A nanobody against the molybdopterin synthase sulfur carrier subunit

The target was the molybdopterin synthase sulfur carrier subunit from a Thermoproteota archaeon.

Target sequence: MPLVKVKLYMSFREIAGSEEISLYLPDGATVADMLEEISKELPELGRRIEKEDYILMKGGRWPKPHEKLSEGDEFALFPPVGGGSPEVL

Starting nanobody, numbered sequentially along the chain: DVQLQESGGGLVQAGGSLRLSCAASGSLSDFFTVGWWRQAPGKEREFVARIVSGRTIHLADSVKGRFTISIDSAENTLALQMNRLKPEDTAVYYCFAKLYGKYWGQGTQVTVSS

Predicted starting complex, target first:
């Protein structure tokens, strides 16, 4: 069961009450599965994820949803920068 | 950079059907979410249908039982099959994709006449 860490930034820290969260996931779990698990454990953050109001990074790059998780993986999760607009519509 | 292009809009009588397609410059399986939103004159853009992580389908209550969303992996297109169309379905329909950010197509007009 890989252990992954998700660092939280800006308002997401306040929503979670922490600067990071740690997750155990089954072997073969993907980045998409990680987001689903976050949504289960932290429903208020899960609502932001469902609305597509987040940015997810792994190191300096953008992970793909089907990418498999490895032990010790670290991600950054934060709201969209630039005024929190629900996007450009 | 992700580019999305809709097609298949047009004028149709109430009760009729239309099929919208959206071509993407990247593999649709690489997106966290792909879907359709619409905007009627004088209204805000609203959710219609989406596929999350290539697996989970969500439909707005107003279109359940009438609209079907699917991905054609061989053609790399997102489709919205719209059946039993009503005048209130008249709107510009936008293809949407979420990768690291949000991406929108330019929209395709659907007009349902009574």
């Amino acid at each position: 069961m890989p252990l992954v860490k998700v660092k939280l930034y800006m308002s997401f820290r306040e929503i979670a009450g922490s600067e990071e969260i740690s997750l155990y996931l089954p072997d073969g779990a993907t980045v998409a599965d990680m987001l689903e698990e976050i949504s289960k454990e932290l429903p208020e953050l899960g609502r932001r994820i469902e609305k597509e109001d987040y940015i997810l990074m792994k190191g300096g790059r953008w992970p793909k949803p089907h990418e498999k998780l490895s032990e010790g993986d670290e991600f950054a999760l934060f709201p969209p920068v630039g005024g929190g607009s629900p996007e450009v519509l | 950079d992700v580019q999305l292009q809709e097609s298949g809009g047009g004028l149709v009588q109430a009760g009729g059907s239309l099929r919208l397609s959206c071509a993407a410059s990247g593999s649709l399986s690489d997106f966290f979410t792909v879907g359709w939103w619409r905007q009627a004159p004088g209204k805000e853009r609203e959710f219609v249908a989406r596929i999350v992580s290539g697996r989970t389908i969500h439909l707005a209550d107003s279109v359940k039982g009438r609209f079907t969303i699917s991905i054609d992996s061989a053609e790399n297109t997102l489709a919205l099959q719209m059946n039993r169309l009503k005048p209130e379905d008249t709107a510009v329909y936008y293809c949407f994709a979420k990768l690291y950010g949000k991406y929108w197509g330019q929209g395709t007009q659907v007009t349902v006449s009574s």

Every structure and outcome described here was computed, and none was measured.

The first mutant, T33K/S53R, came out behind the starting design in the prediction. It replaced small hydroxyl side chains in CDR1 and CDR2 with long, positive ones. Neither design could be placed reliably on the target, so contacts offered no explanation, and the start remained the baseline.

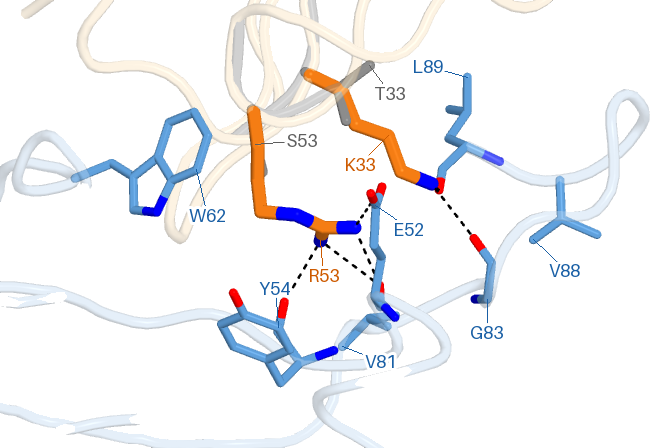
T33K/S53R near target Glu52, Tyr54 and Trp62, with the old binder laid onto the new pose (old side chains gray, new ones orange, target residues blue). The close-ups each come from a single predicted structure, whose polar contacts are dashed; the discussion ignores those that don't recur across predictions.

F31V/T33Q was predicted to be harmful. Within CDR1, it removed an aromatic ring and lengthened a polar side chain. The binding position was still uncertain, which left the cause unknown.

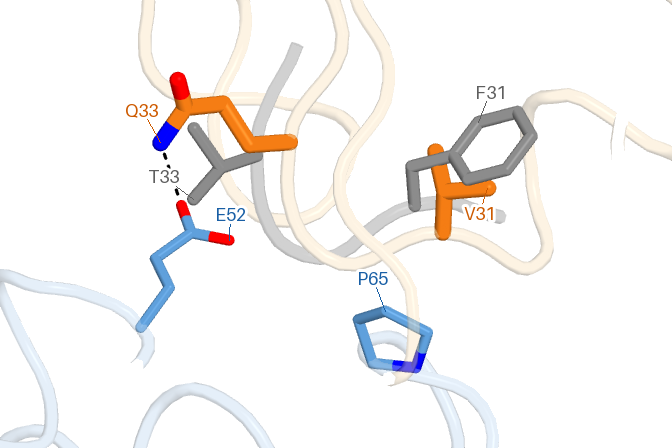
F31V/T33Q with target Glu52 and Pro65.

F32Y/R50K was expected to enhance affinity greatly and became the baseline. A well-defined complex now appeared. In CDR1, Tyr32 packed against target Val31, Leu35, Lys64 and Pro65 and hydrogen-bonded to the backbone of Pro63. In CDR2, Lys50 formed a salt bridge with target Glu52 and a hydrogen bond to the backbone of Glu50. Tyrosine plausibly suited its site by adding a hydroxyl to a ring that could cover nonpolar surface, although the two edits' contributions could not be separated.

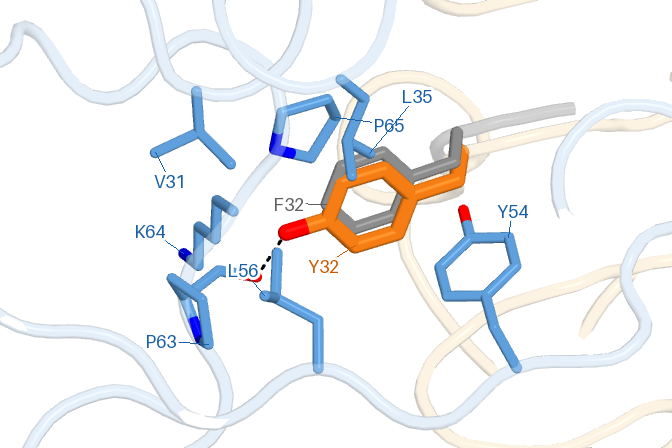
F32Y with target Val31, Leu35, Pro63, Lys64 and Pro65.

S29A/K102R was less likely to bind than the baseline, by the model. In CDR1, Ser29 had only grazed target Pro65 and His66, whereas Ala29 hydrogen-bonded to His66 through its own backbone. In CDR3, Arg102 kept the lysine's packing on target Glu52 and salt bridge with Asp53, but lost touch with Pro86. This mix of gain and loss did not clearly account for the result.

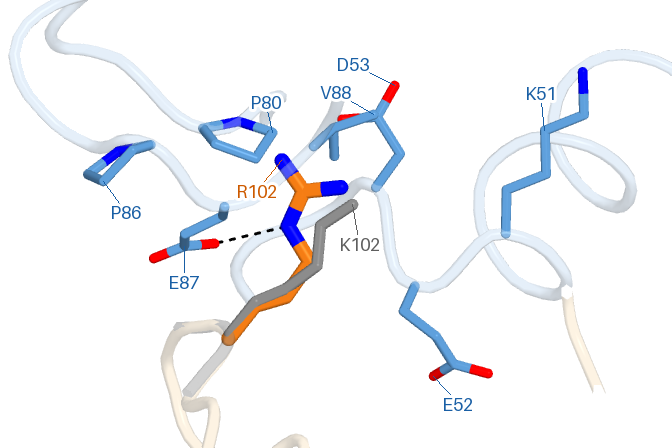
K102R with target Glu52, Asp53 and Pro86.

F96H/K102A fell far behind in the prediction, and no dependable complex remained. Both original CDR3 residues had packed against target Glu52. Histidine made position 96 smaller and more polar, while alanine could neither match the reach of Lys102 nor pair with target Asp53. Weaker coverage of this acidic loop was a likely cause.

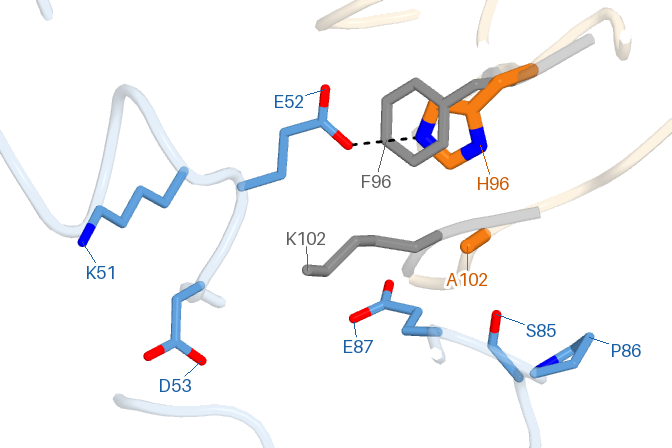
F96H/K102A with target Glu52, Asp53 and Pro86.

K50Y/G101S was predicted to be very harmful, leaving the binder's placement unresolved. Gly101 in CDR3 had merely brushed target Pro86, but Lys50 had engaged both Glu52 and the Glu50 backbone of the target. An uncharged tyrosine could not supply the salt bridge, which made that edit the stronger suspect.

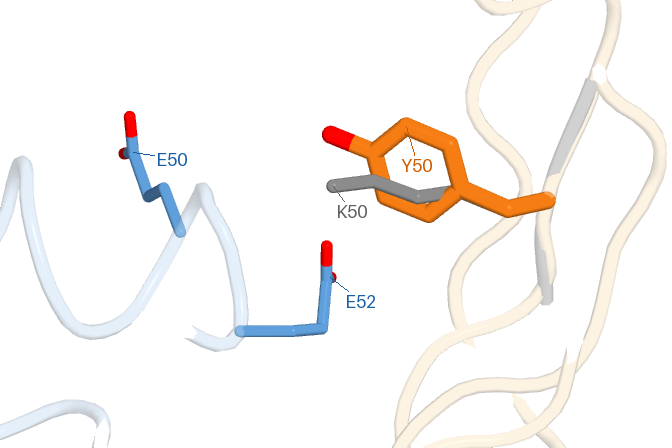
K50Y with target Glu50 and Glu52, the mutant laid onto the earlier design's pose.

K98H/K102F was expected to reduce affinity sharply, and it too lacked a settled position. Lys98 in CDR3 had lain against target Glu52 and Tyr54 and hydrogen-bonded to the Tyr54 backbone, while Lys102 had paired with target Asp53. Two largely uncharged rings were probably poor substitutes for flexible, positive side chains beside these acids.

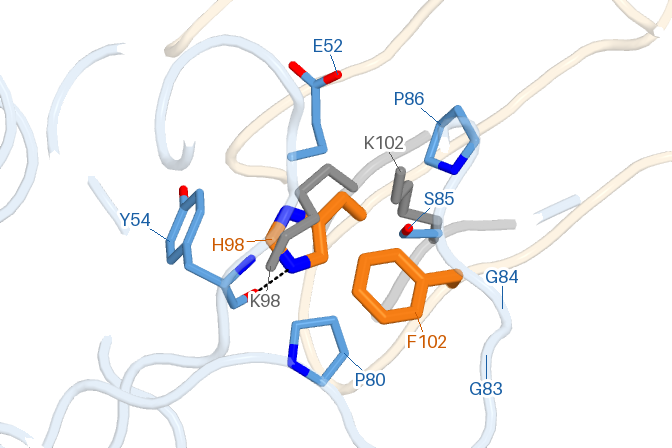
K98H/K102F with target Glu52, Tyr54 and Pro86.

With T33S/K50R, binding was much less likely, by the model. Ser33 retained the hydrogen bond that Thr33 had made to target Glu52 but lost the packing. Arg50 kept the salt bridge to that glutamate but lost the bond to the target's Glu50 backbone. Preserving the charge was apparently not enough, though either edit could have contributed.

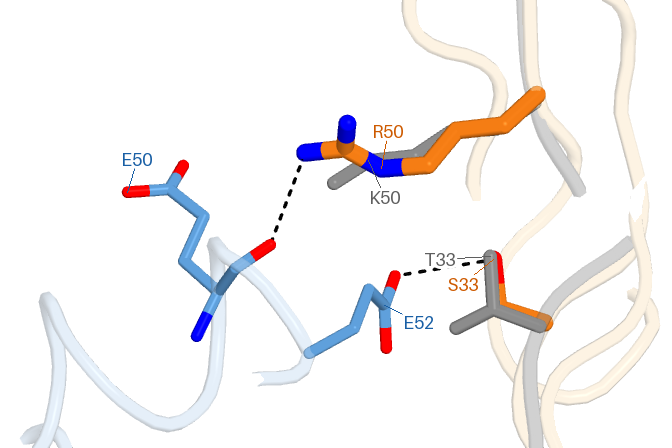
T33S/K50R with target Glu50 and Glu52.

Y32Q/Y103L came out far behind in the prediction, with no trustworthy binding position. Tyr103 in CDR3 had rested on target Pro86, and Tyr32 had covered the patch around target Val31, Leu35 and Pro65. Glutamine could still donate a hydrogen bond but had no broad nonpolar face, so lost packing may have been responsible.

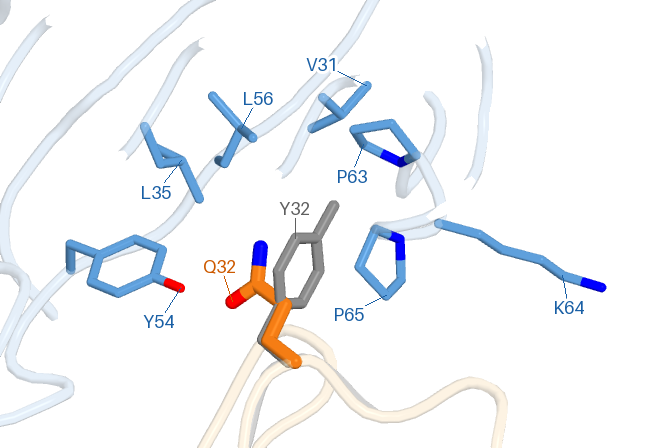
Y32Q with target Val31, Leu35, Pro63 and Pro65, the mutant laid onto the earlier design's pose.

T33S/G101S was predicted to be helpful and was carried forward. This time Ser33 kept both the hydrogen bond and the packing with target Glu52. Ser101 lightly touched target Ile55 in place of the glycine's faint contact with Pro86, and the unedited Lys102 gained a hydrogen bond to the backbone of target Lys51. A small adjustment of CDR3 may have explained the gain. Both edits had appeared in poorer mutants, each time alongside a replacement of Lys50, which suggested that losing the lysine had done the earlier damage.

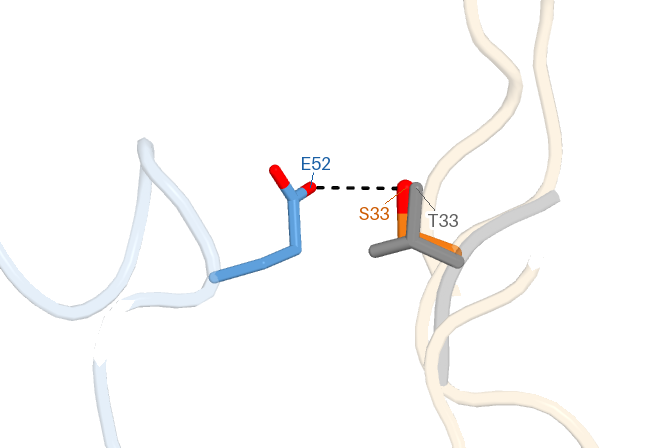
T33S with target Glu52.

The model rated Y32W/Y100I much less likely to bind than the new baseline and could not position it with confidence. Tryptophan was bulkier than Tyr32 and lacked its hydroxyl, so it may have fitted poorly against the target's Pro63 backbone. In CDR3, isoleucine replaced the ring of Tyr100, which had packed against target Trp62.

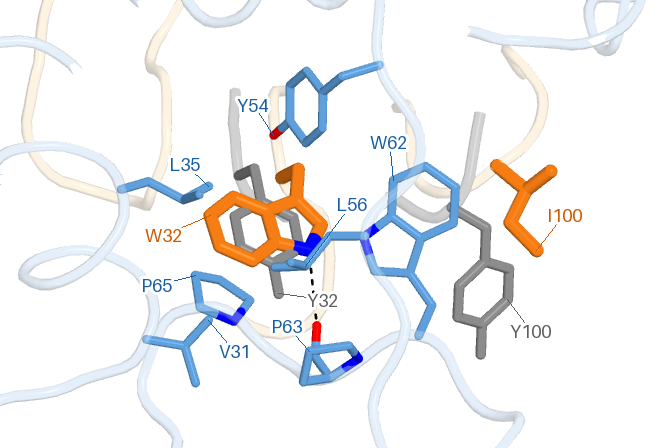
Y32W/Y100I with target Val31, Leu35, Trp62 and Pro63.

S33D/Y100L was expected to reduce affinity greatly, and again the complex was poorly defined. Aspartate put a negative charge where Ser33 had hydrogen-bonded to target Glu52, inviting repulsion. Leucine, like isoleucine before it, offered no aromatic face to target Trp62. Either change could have been costly.

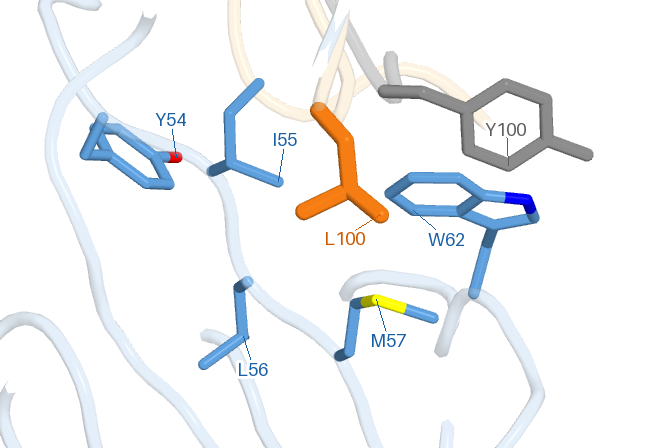
Y100L with target Tyr54, Leu56 and Trp62, the mutant laid onto the earlier design's pose.

In the prediction, D30S/Y32N trailed far behind and had no secure placement. Asp30 in CDR1 had packed against target Lys64 and formed a salt bridge with it, which neutral serine could not do. Asparagine was probably too small and polar to cover the surface beneath Tyr32.

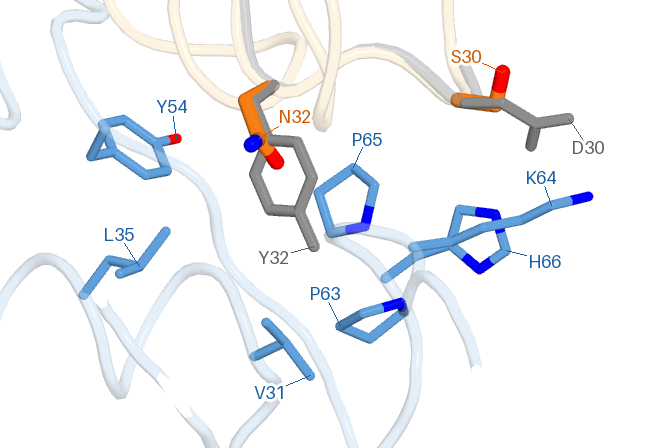
D30S/Y32N with target Leu35, Pro63, Lys64 and Pro65, the mutant laid onto the earlier design's pose.

S33A/S53Y was predicted to be very helpful and became the baseline. Ser53 had scarcely reached target Ala32 and Pro65, whereas Tyr53 packed against Ala32, Leu35 and Glu36 of a target helix. Ala33 gave up the hydrogen bond to target Glu52 but still packed against it, so that bond was evidently dispensable here. The ring's added contact was the likelier source of the gain, although it was not tested alone.

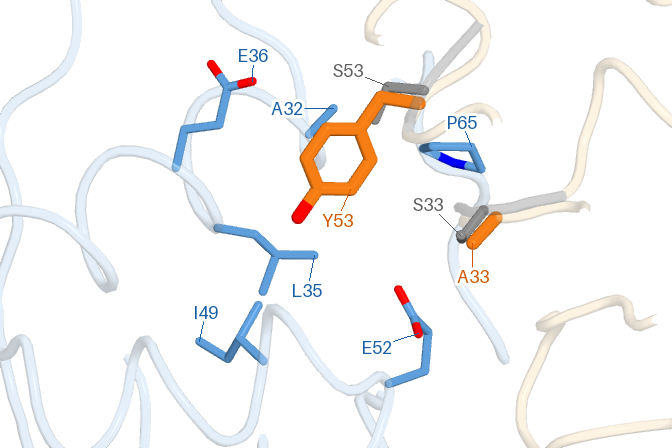
S33A/S53Y with target Ala32, Leu35, Glu36 and Glu52.

K50R/Y53S was far less likely to bind, by the model. Ser53 gave up the tyrosine's packing on the helix and only skimmed target Ala32. Arg50 kept both polar interactions of the lysine and added packing on target Glu52, but the binder's Lys102 lost its bond to the target's Lys51 backbone. The result supported a role for Tyr53 without clearing the arginine.

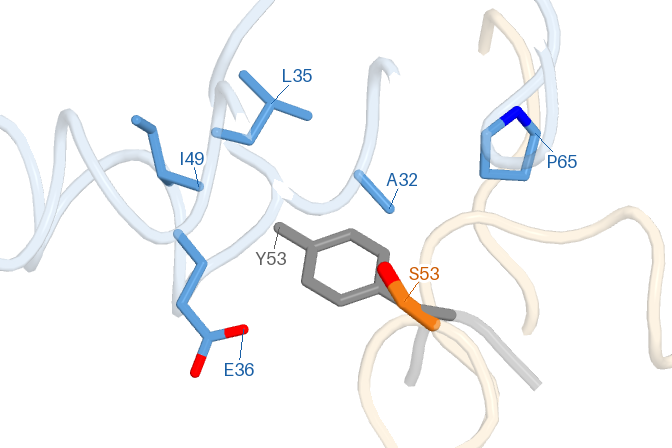
Y53S with target Ala32, Leu35 and Glu36.

R55K/Y103K was expected to reduce affinity markedly. Arg55 in CDR2 had formed salt bridges with target Asp33 and Glu36, which Lys55 hardly reached. Tyr103 no longer had a consistent target contact in this baseline, and Lys103 only brushed target Glu87. Arginine's longer reach and broad charged tip probably suited the two acids better, though an effect of position 103 could not be excluded.

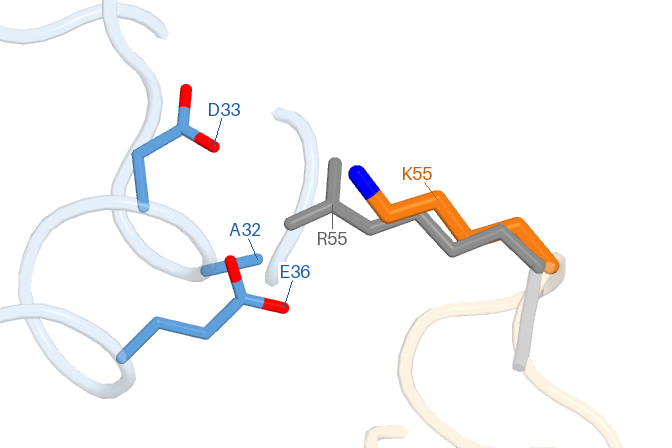
R55K with target Ala32, Asp33 and Glu36.

The best design was therefore the S33A/S53Y mutant, which differed from the start by F32Y/T33A/R50K/S53Y/G101S. It came out far ahead of the start in the prediction and had a confidently modelled interface.

Final sequence: DVQLQESGGGLVQAGGSLRLSCAASGSLSDFYAVGWWRQAPGKEREFVAKIVYGRTIHLADSVKGRFTISIDSAENTLALQMNRLKPEDTAVYYCFAKLYSKYWGQGTQVTVSS

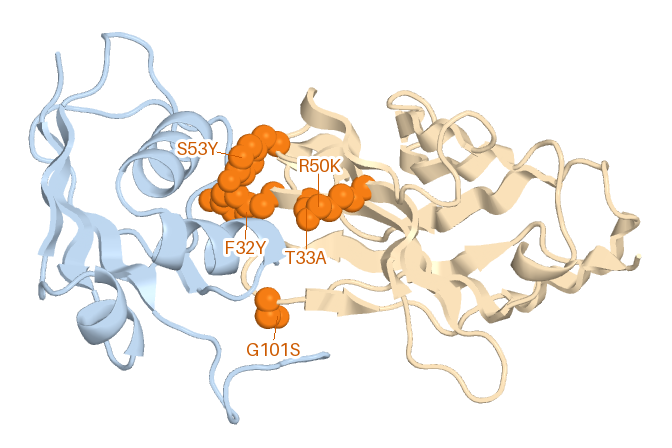
The final complex, with the target pale blue, the binder pale orange and side chains that differ from the start as orange spheres.

The predictions favored a binder that surrounded the target's acidic Glu52 and Asp53 with lysines and nonpolar packing. Binder Lys50 paired with Glu52 and Lys102 with Asp53, and these two and Lys98 each bonded to the target backbone, while Phe96 and the small Ala33 packed against Glu52. Farther out, they favored arginine at binder position 55 for target Asp33 and Glu36, and aspartate at position 30 for target Lys64.

Aromatic side chains carried the rest of the modelled interface. Binder Tyr32 covered target Val31, Leu35 and Pro65 and bonded to the Pro63 backbone, Tyr53 lay on the helix around Ala32 and Leu35, Tyr100 met Trp62, and framework Trp104 packed against Glu87.

The predictions disfavored replacing the tyrosines at 32, 53 and 100, even with tryptophan at 32, as well as removing the charged partners or putting a long or acidic side chain at 33. Every mutant that exchanged the favored lysines or Arg55 for the other basic residue also fell behind, so shape appeared to matter alongside charge. Because all edits came in pairs, these preferences remained inferences at the level of single positions.